# An antibody Fv against a ureidoglycine aminohydrolase cupin domain

The surface covered by this antibody was a patch of strands and adjoining loops, with aromatic and leucine side chains scattered among charged and polar ones. It belonged to an (S)-ureidoglycine aminohydrolase cupin domain-containing protein from Flavobacteriales. All structures and outcomes described here were computed, not measured.

Target: MEVIKLSYPENDCYLKYIIQKQEKGIAVDCGSVVLKKGQKLDFKTLDSHEISYLISGKLKVFTKDGNEKIMNAGDLIYLNKDEIRKTETLEKSEILFFLFKED

Starting Fv: VH: QVELVQSGAEVKKPGESLKISCKGSGYTFTDFRIGWVRQAPGKGLEWMGEILPQRSYTEYSPSFQGQVTISADKSISTAYLQWSSLKASDTAMYYCARTNGLSNYLDYWGQGTLVTVSS VL: DIALTQPASVSGSPGQSITISCTGTSSDGGEWNTFSWYQQHPGKAPKLMIYEDDERPSGVSNRFSGSKSGNTASLTISGLQAEDEADYYCSSSAAGTNIVVFGGGTKLTVL

A model of the two together, with the target as the first chain:
Amino acid sequence: MEVIKLSYPENDCYLKYIIQKQEKGIAVDCGSVVLKKGQKLDFKTLDSHEISYLISGKLKVFTKDGNEKIMNAGDLIYLNKDEIRKTETLEKSEILFFLFKED
Amino acid sequence: QVELVQSGAEVKKPGESLKISCKGSGYTFTDFRIGWVRQAPGKGLEWMGEILPQRSYTEYSPSFQGQVTISADKSISTAYLQWSSLKASDTAMYYCARTNGLSNYLDYWGQGTLVTVSS
Amino acid sequence: DIALTQPASVSGSPGQSITISCTGTSSDGGEWNTFSWYQQHPGKAPKLMIYEDDERPSGVSNRFSGSKSGNTASLTISGLQAEDEADYYCSSSAAGTNIVVFGGGTKLTVL
């Protein structure tokens, strides 16, 4: 059992991995993201399911069919493997993320 | 300061194998992806593929799938590009470049490795 | 098929402004992600000039600006200088893919 203080990326890096585990055929990564106001994240896919928690800030999230959703602090988003989203950062945002997959 | 240092120039014959390297320093290597870009003499840039060392995840351009192997060794902050059997058409400059984990732009580039394949 | 199309060459005189276009096409007419631009002098590695359509990395002159309209990105260089003579490449990915694409490159000549 480990207790780890959440830390954030610094300088020109906006993603930081914090916990990395692979046990019993499951790979899990946990980390943090800091986004500046106005920062854009492209439509991308990962080979993992994602849960992300918006610790602070405000995001606009776009689905592949063009619908828009607002995430406020305290909100969660869940993405299935290969599901995509585009993101625009409305306020400086701090995010805790979890990625998990069968390996 | 972020730096990507590539292995030195190579002169090879067709059919030989080759593995070239790209060592990253000045940043947390596992937080970023490393891409490989080919530039044939007098030609443009071609993205070959990338690796996310954190998860050993690779993505290849369709044009290079099955032609090369991209790998990394996290313990020494190094990415690799490898051929099992070189062809004369593999003669090119090869760059490694860093990509932020959530984006597709290449913010820091290695100095390049010239690979010459001739009989 | 997917491609980024750039003019083969552009030219301008010192002090002028020029614009290099980059148009993304795909067989299904899909959206492209954000564009980036790279400058390459002969014998040198490419250098990132613009990212996320219109952002400049630290240390890049504000004479360089980027924009995007639809699937067409533009790099504008104002106050042309002799040192701007280089090859320029745009880059992006089709939305929903992780495949990075470069344009064919544009040779800028400063006359």

The prefixes H: and L: mark the antibody's heavy and light chains, and residues without a prefix are the target's. Numbering is sequential along each chain.

At the outset, CDR-H1 and CDR-H2 lay against C13, Y17, Q20 and D29, and CDR-H3 reached Y14, L15, L41 and K44. The light chain followed the stretch from K40 to T45. Each candidate was made from the running best, initially the starting Fv, and compared with it.

## Candidate 1

H:Q54->R with L:N33->G was predicted to be harmless, but did not displace the running best. The arginine still lay against Y17 and Q20, hydrogen bonding to Q20 in place of D29. The glycine gave up the asparagine's packing on D42 and its bond to the F43 backbone. New contacts elsewhere, including a salt bridge from H:E50 to K44, may have offset these losses.

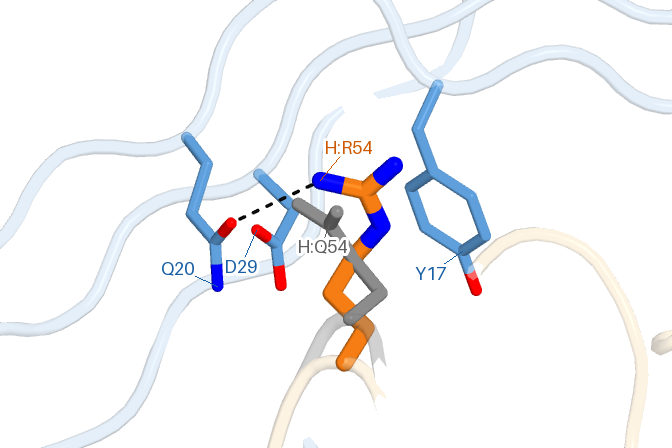
H:Q54->R beside Y17, Q20 and D29, with the old side chain gray, the new one orange and target residues blue. These views use one predicted model apiece and draw its polar contacts as dashes; only those that persist from model to model count as bonds in the text.

## Candidate 2

Together, H:Q54->K, H:S103->V and L:N33->Y were predicted to be severely damaging. The antibody could no longer be placed reliably, leaving no new contacts to read. Previously, H:Q54 had bonded to D29 and L:N33 to the F43 backbone, while H:S103 grazed Y14 and K44. The larger side chains may have crowded the interface, though no single swap could be blamed.

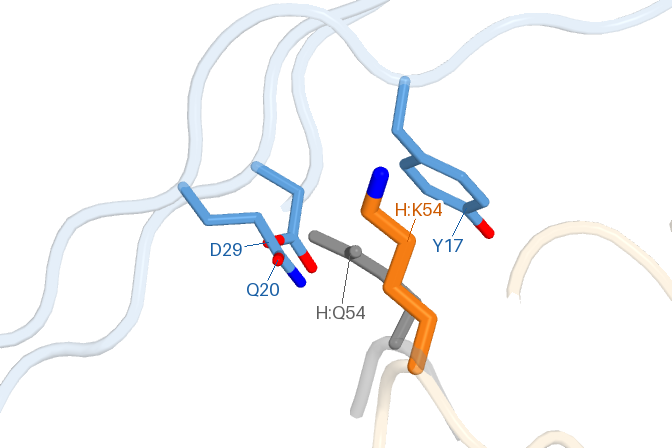
H:Q54->K with target residues Y17, Q20 and D29.

## Candidate 3

The combination of H:N104->V, L:E31->R and L:N33->H was computed to be strongly unfavorable. Its position on the target was uncertain, so any explanation rested on the old contacts. Valine could not reproduce the H:N104 hydrogen bond to K44, arginine reversed the charge that had paired with K86, and histidine may have fitted poorly beside D42 and F43.

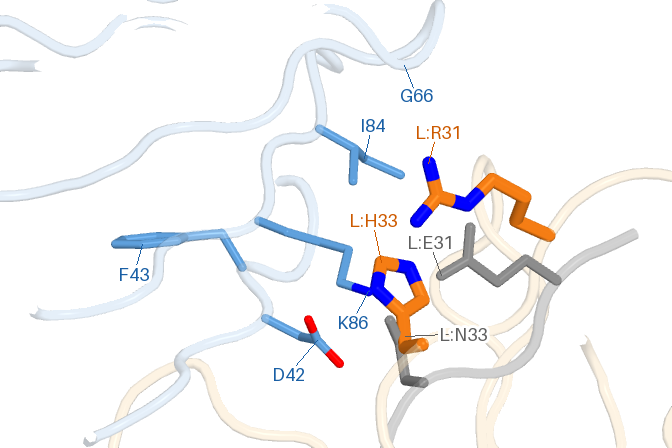
L:N33->H and L:E31->R with D42, F43, I84 and K86.

## Candidate 4

H:N100->L, H:L102->R and L:D53->E were predicted to be harmful as a set. H:L100 preserved the packing on Y14. H:R102 exchanged leucine's nonpolar contacts with Y14, L15 and L41 for contact with L46, a backbone hydrogen bond to Y14 and a salt bridge to the target's E50, but approached the positive R85. Meanwhile, L:E53 lost the salt bridge to K40. Putting charge into a largely nonpolar site was one plausible cost.

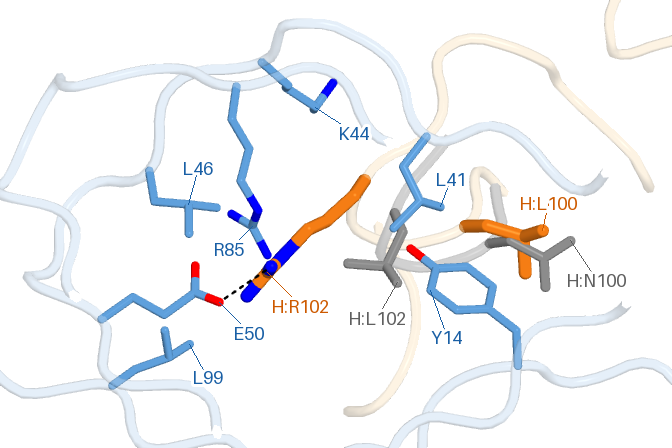
H:L102->R and H:N100->L among target residues Y14, L41, L46, E50 and R85.

## Candidate 5

The single swap H:Y108->F was predicted to be tolerated, leaving the running best unchanged. The tyrosine had only brushed D12, and phenylalanine made no lasting contact. The salt bridge from H:R98 to D12 also disappeared, suggesting that this pairing contributed little.

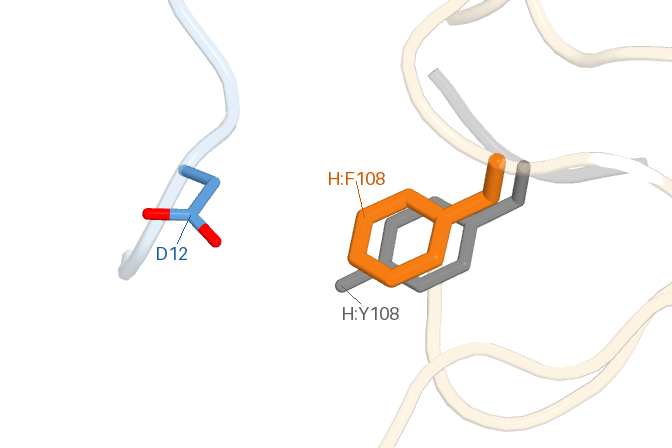
H:Y108->F and the target's D12.

## Candidate 6

Pairing H:N104->T with L:V100->R was computed to be neutral, and neither swap was kept. Threonine replaced the hydrogen bond to K44 with one to D42 and rested against both residues, so another small polar side chain seemed able to serve here. Position L:100 made no persistent target contact in either form. Farther away, H:R55 traded its bond to S48 for bonds to Q22 and the backbones of K21 and V28.

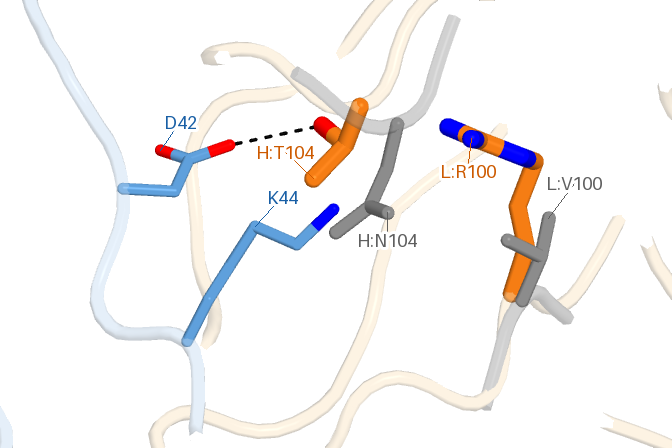
H:N104->T and L:V100->R, shown with D42 and K44.

## Candidate 7

H:N100->Y, H:G101->L and L:N98->D were together predicted to be advantageous, and all three entered the running best. Where glycine had offered no steady contact, H:L101 nestled against L15 and L46. H:Y100 kept the contact with Y14, extended it to C13 and bonded to the D12 backbone. L:D98 retained the hydrogen bonds to T45 and added packing there. Covering the target's leucines with another leucine was an attractive explanation, although the swaps were not tested separately.

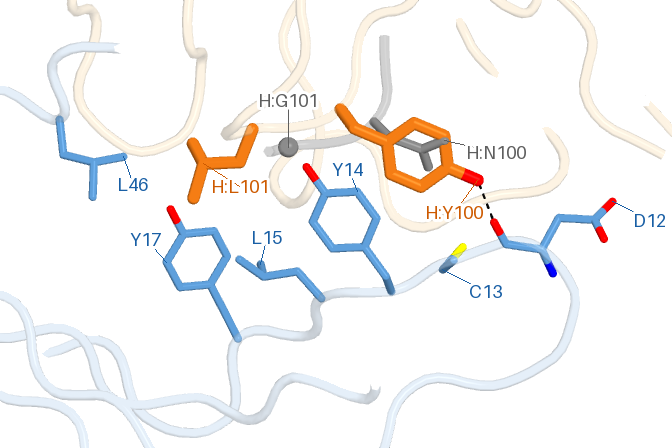
H:N100->Y and H:G101->L with D12, C13, Y14, L15 and L46.

## Candidate 8

The light-chain swaps L:N33->Q, L:A95->M and L:G96->R were predicted to be very harmful. Local contacts explained little: glutamine kept those of asparagine, methionine still met F43, and arginine merely skimmed K64. Elsewhere, however, the L:E31 salt bridge to K86 was lost, along with hydrogen bonds from H:D31 to Y17 and H:S103 to K44. Extra bulk around F43 may have shifted how the whole Fv sat.

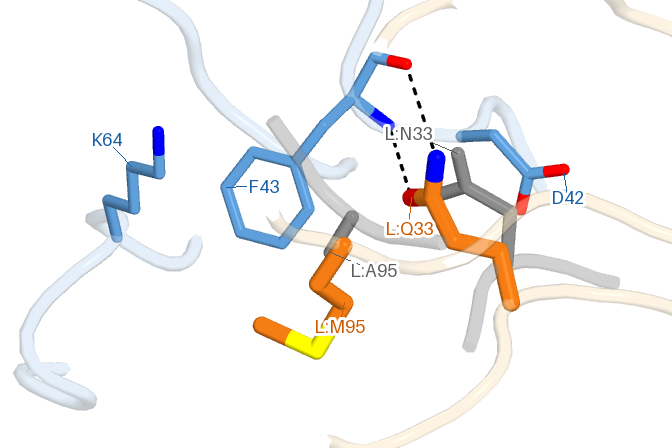
L:N33->Q and L:A95->M near D42, F43 and K64.

## Candidate 9

On its own, H:L102->R was computed to be unfavorable. Arginine still touched L41 and L46, but lost the leucine's packing against K44 and its main-chain hydrogen bonds to Y14 and D42. As in candidate 4, it paired with the target's E50 while coming close to R85. The new salt bridge apparently could not repay the disturbed backbone contacts and the nearby like charge.

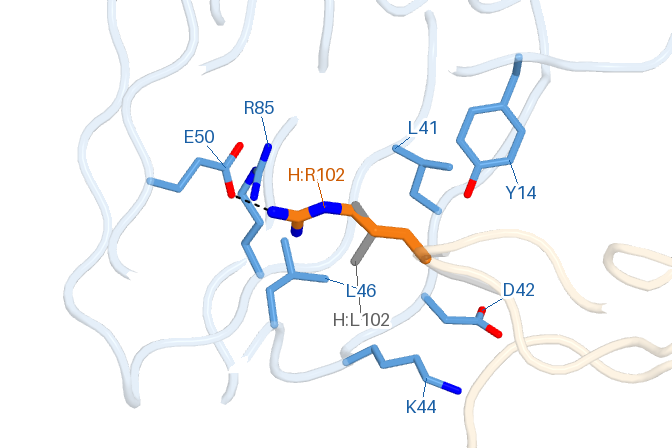
H:L102->R with target residues Y14, L41, D42, L46, E50 and R85.

## Candidate 10

L:E52->R was predicted to be highly damaging. The glutamate had lain against K40 and hydrogen bonded to its backbone. Arginine contacted Q39 and K40 without that bond, and the heavy chain lost bonds from H:D31 to Y17 and from H:S103 to Y14 and K44. A long positive side chain beside a lysine probably unsettled the interface well beyond its own site.

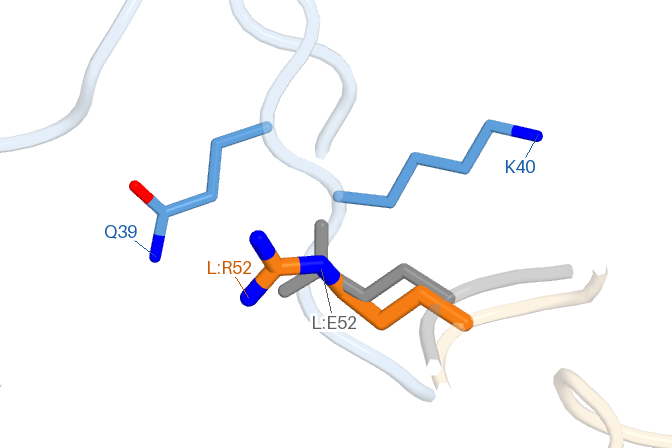
L:E52->R next to Q39 and K40.

## Candidate 11

L:E55->K was predicted to be helpful and joined the running best. The glutamate had made no stable contact, whereas lysine reached the backbone of G38. An amino group on a flexible side chain suits an exposed carbonyl, and this added bond may have outweighed the loss of the one between H:S103 and Y14.

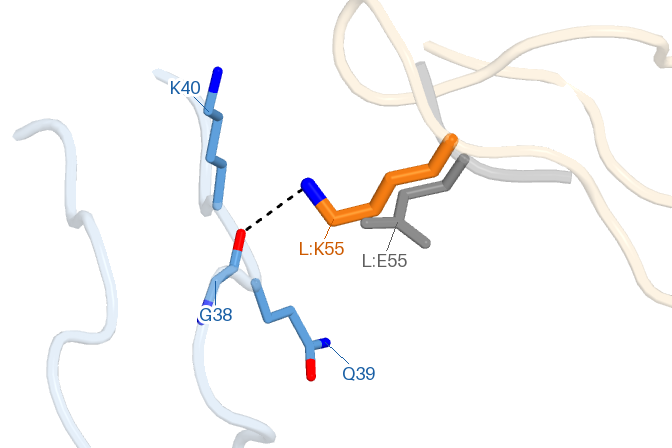
L:E55->K alongside G38, Q39 and K40.

## Candidate 12

Combining H:R98->Y, H:Y100->W and L:G96->Q was computed to be markedly unfavorable. Tryptophan lay on C13 and Y14 but lacked the tyrosine's bond to the D12 backbone, while the other two positions had little target contact before or after. Hydrogen bonds from H:R33 to T45 and H:S103 to K44 also vanished. The loops may have been distorted, but the contacts did not identify a culprit.

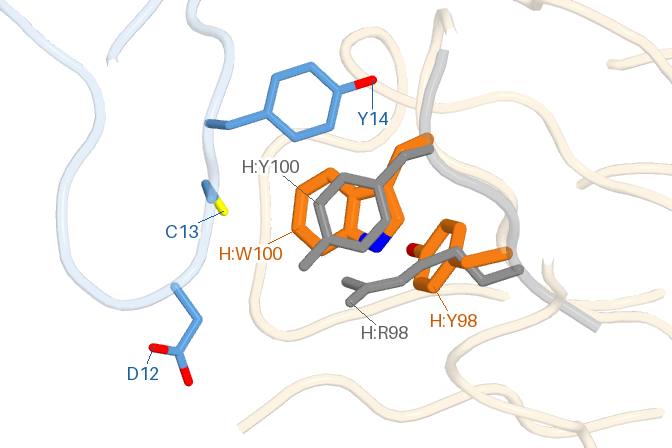
H:Y100->W and H:R98->Y with D12, C13 and Y14.

## Candidate 13

H:L101->V, H:S103->Y and L:K55->Q were jointly predicted to be very damaging, and no trustworthy arrangement of the complex emerged. Valine may have been too short to span L15 and L46, and glutamine may have missed G38. Tyrosine added a large ring where the serine's backbone had bonded to K44. Both candidates that enlarged H:S103 fared badly, hinting at limited room, though each carried other swaps.

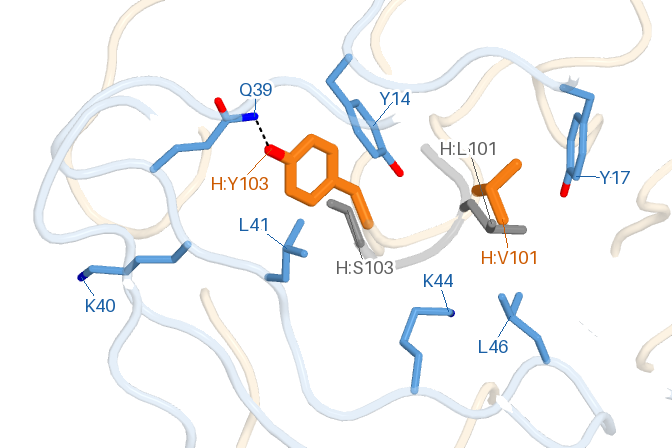
H:S103->Y and H:L101->V amid Y14, Y17, L41, K44 and L46.

## Candidate 14

H:R33->E with H:Q54->R was predicted to be harmful. Despite their like charges, H:R33 had leaned against K44, and it had also bonded to the T45 backbone. Glutamate did neither, and the H:E50 salt bridge to K44 was lost too. H:R54 did gain a salt bridge with D29. Since that swap had been tolerated in candidate 1, losing H:R33 seemed the likelier cause.

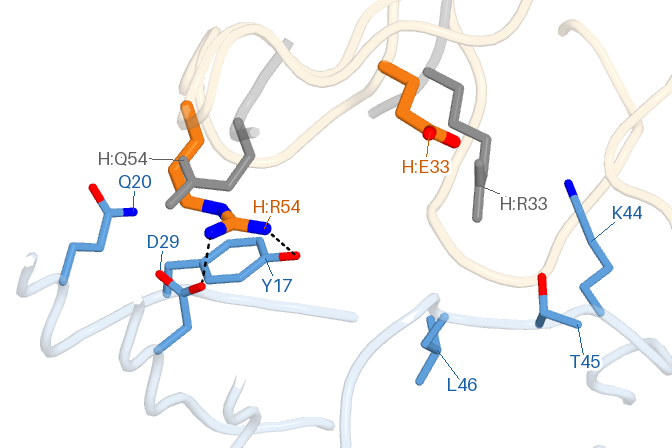
H:Q54->R and H:R33->E with Y17, Q20, D29, K44 and T45.

## Candidate 15

The pair H:Y57->F and L:D53->S was predicted to be harmless, and the running best stood. Phenylalanine rested on D47 as tyrosine had, suggesting that the ring sufficed. Serine gave up the salt bridge to K40 with little apparent cost, so that pairing looked dispensable.

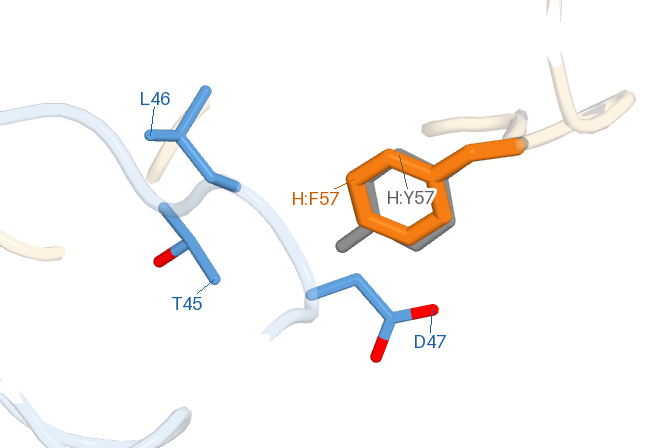
H:Y57->F near T45, L46 and D47.

## Candidate 16

H:Y100->N with H:L106->F was computed to be favorable and became the running best. The restored asparagine still met Y14 but lost the bond to D12, and neither residue at H:106 had a sustained target contact. Direct contacts therefore did not explain the gain. Phenylalanine may have adjusted packing within the Fv, since H:R55 now bonded to Q22, H:Y57 reached K101 and the framework residue H:K74 bonded to Q20, although H:Q54 lost its side-chain bond there.

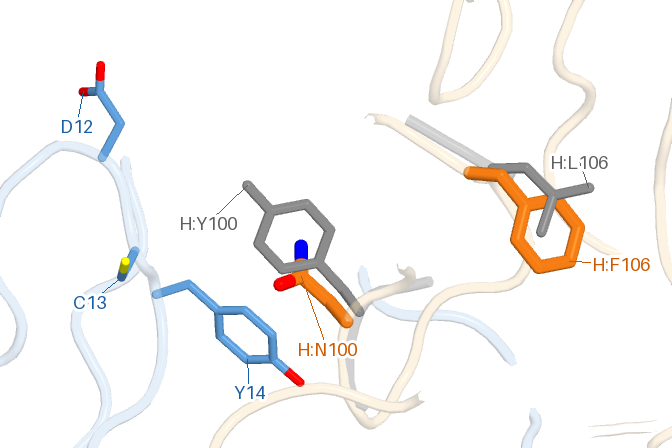
H:Y100->N and H:L106->F, shown with D12, C13 and Y14.

## The best design

Candidate 16 was the best overall, predicted to be far more favorable than the starting Fv and modelled with a confident interface. It carried H:G101->L, H:L106->F, L:E55->K and L:N98->D.

Final Fv: VH: QVELVQSGAEVKKPGESLKISCKGSGYTFTDFRIGWVRQAPGKGLEWMGEILPQRSYTEYSPSFQGQVTISADKSISTAYLQWSSLKASDTAMYYCARTNLLSNYFDYWGQGTLVTVSS VL: DIALTQPASVSGSPGQSITISCTGTSSDGGEWNTFSWYQQHPGKAPKLMIYEDDKRPSGVSNRFSGSKSGNTASLTISGLQAEDEADYYCSSSAAGTDIVVFGGGTKLTVL

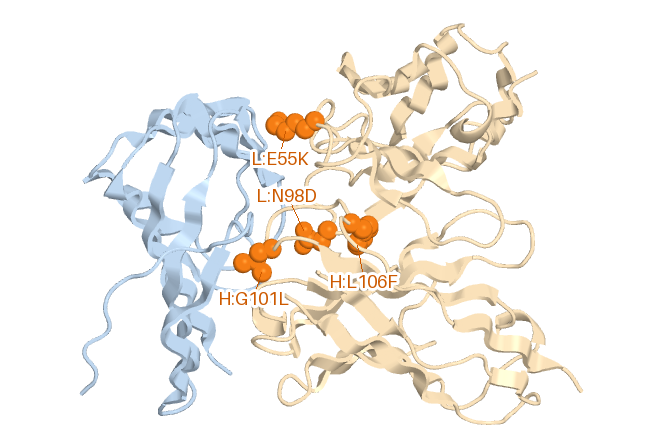
The whole final complex, with the target pale blue, the antibody pale orange and side chains that differ from the start as orange spheres.

## What this target wants from a binder

The predictions favored a nonpolar CDR-H3 tip, with leucines at H:101 and H:102 covering L15, L41 and L46. Small polar residues accompanied it: asparagine at H:100 against Y14, serine at H:103, and asparagine or threonine at H:104 beside D42 and K44. Phenylalanine at H:106 may have helped indirectly.

Around that center, the favored design bonded repeatedly to the target's backbone, through L:K55 at G38, L:E52 at K40, L:N33 at F43, and L:D98 and H:R33 at T45. Salt bridges joined H:R55 to D29, H:E50 to K44 and L:E31 to K86, and an aromatic ring at H:57 covered D47.

The clearest things to avoid were arginine at H:102 and at L:52, each predicted to be harmful alone. Combined swaps also argued, less firmly, against an acid at H:33 and against added bulk at H:103, L:33 or L:96. Overall, the predictions favored close nonpolar packing and intact backbone hydrogen bonds over gaining a salt bridge at their expense.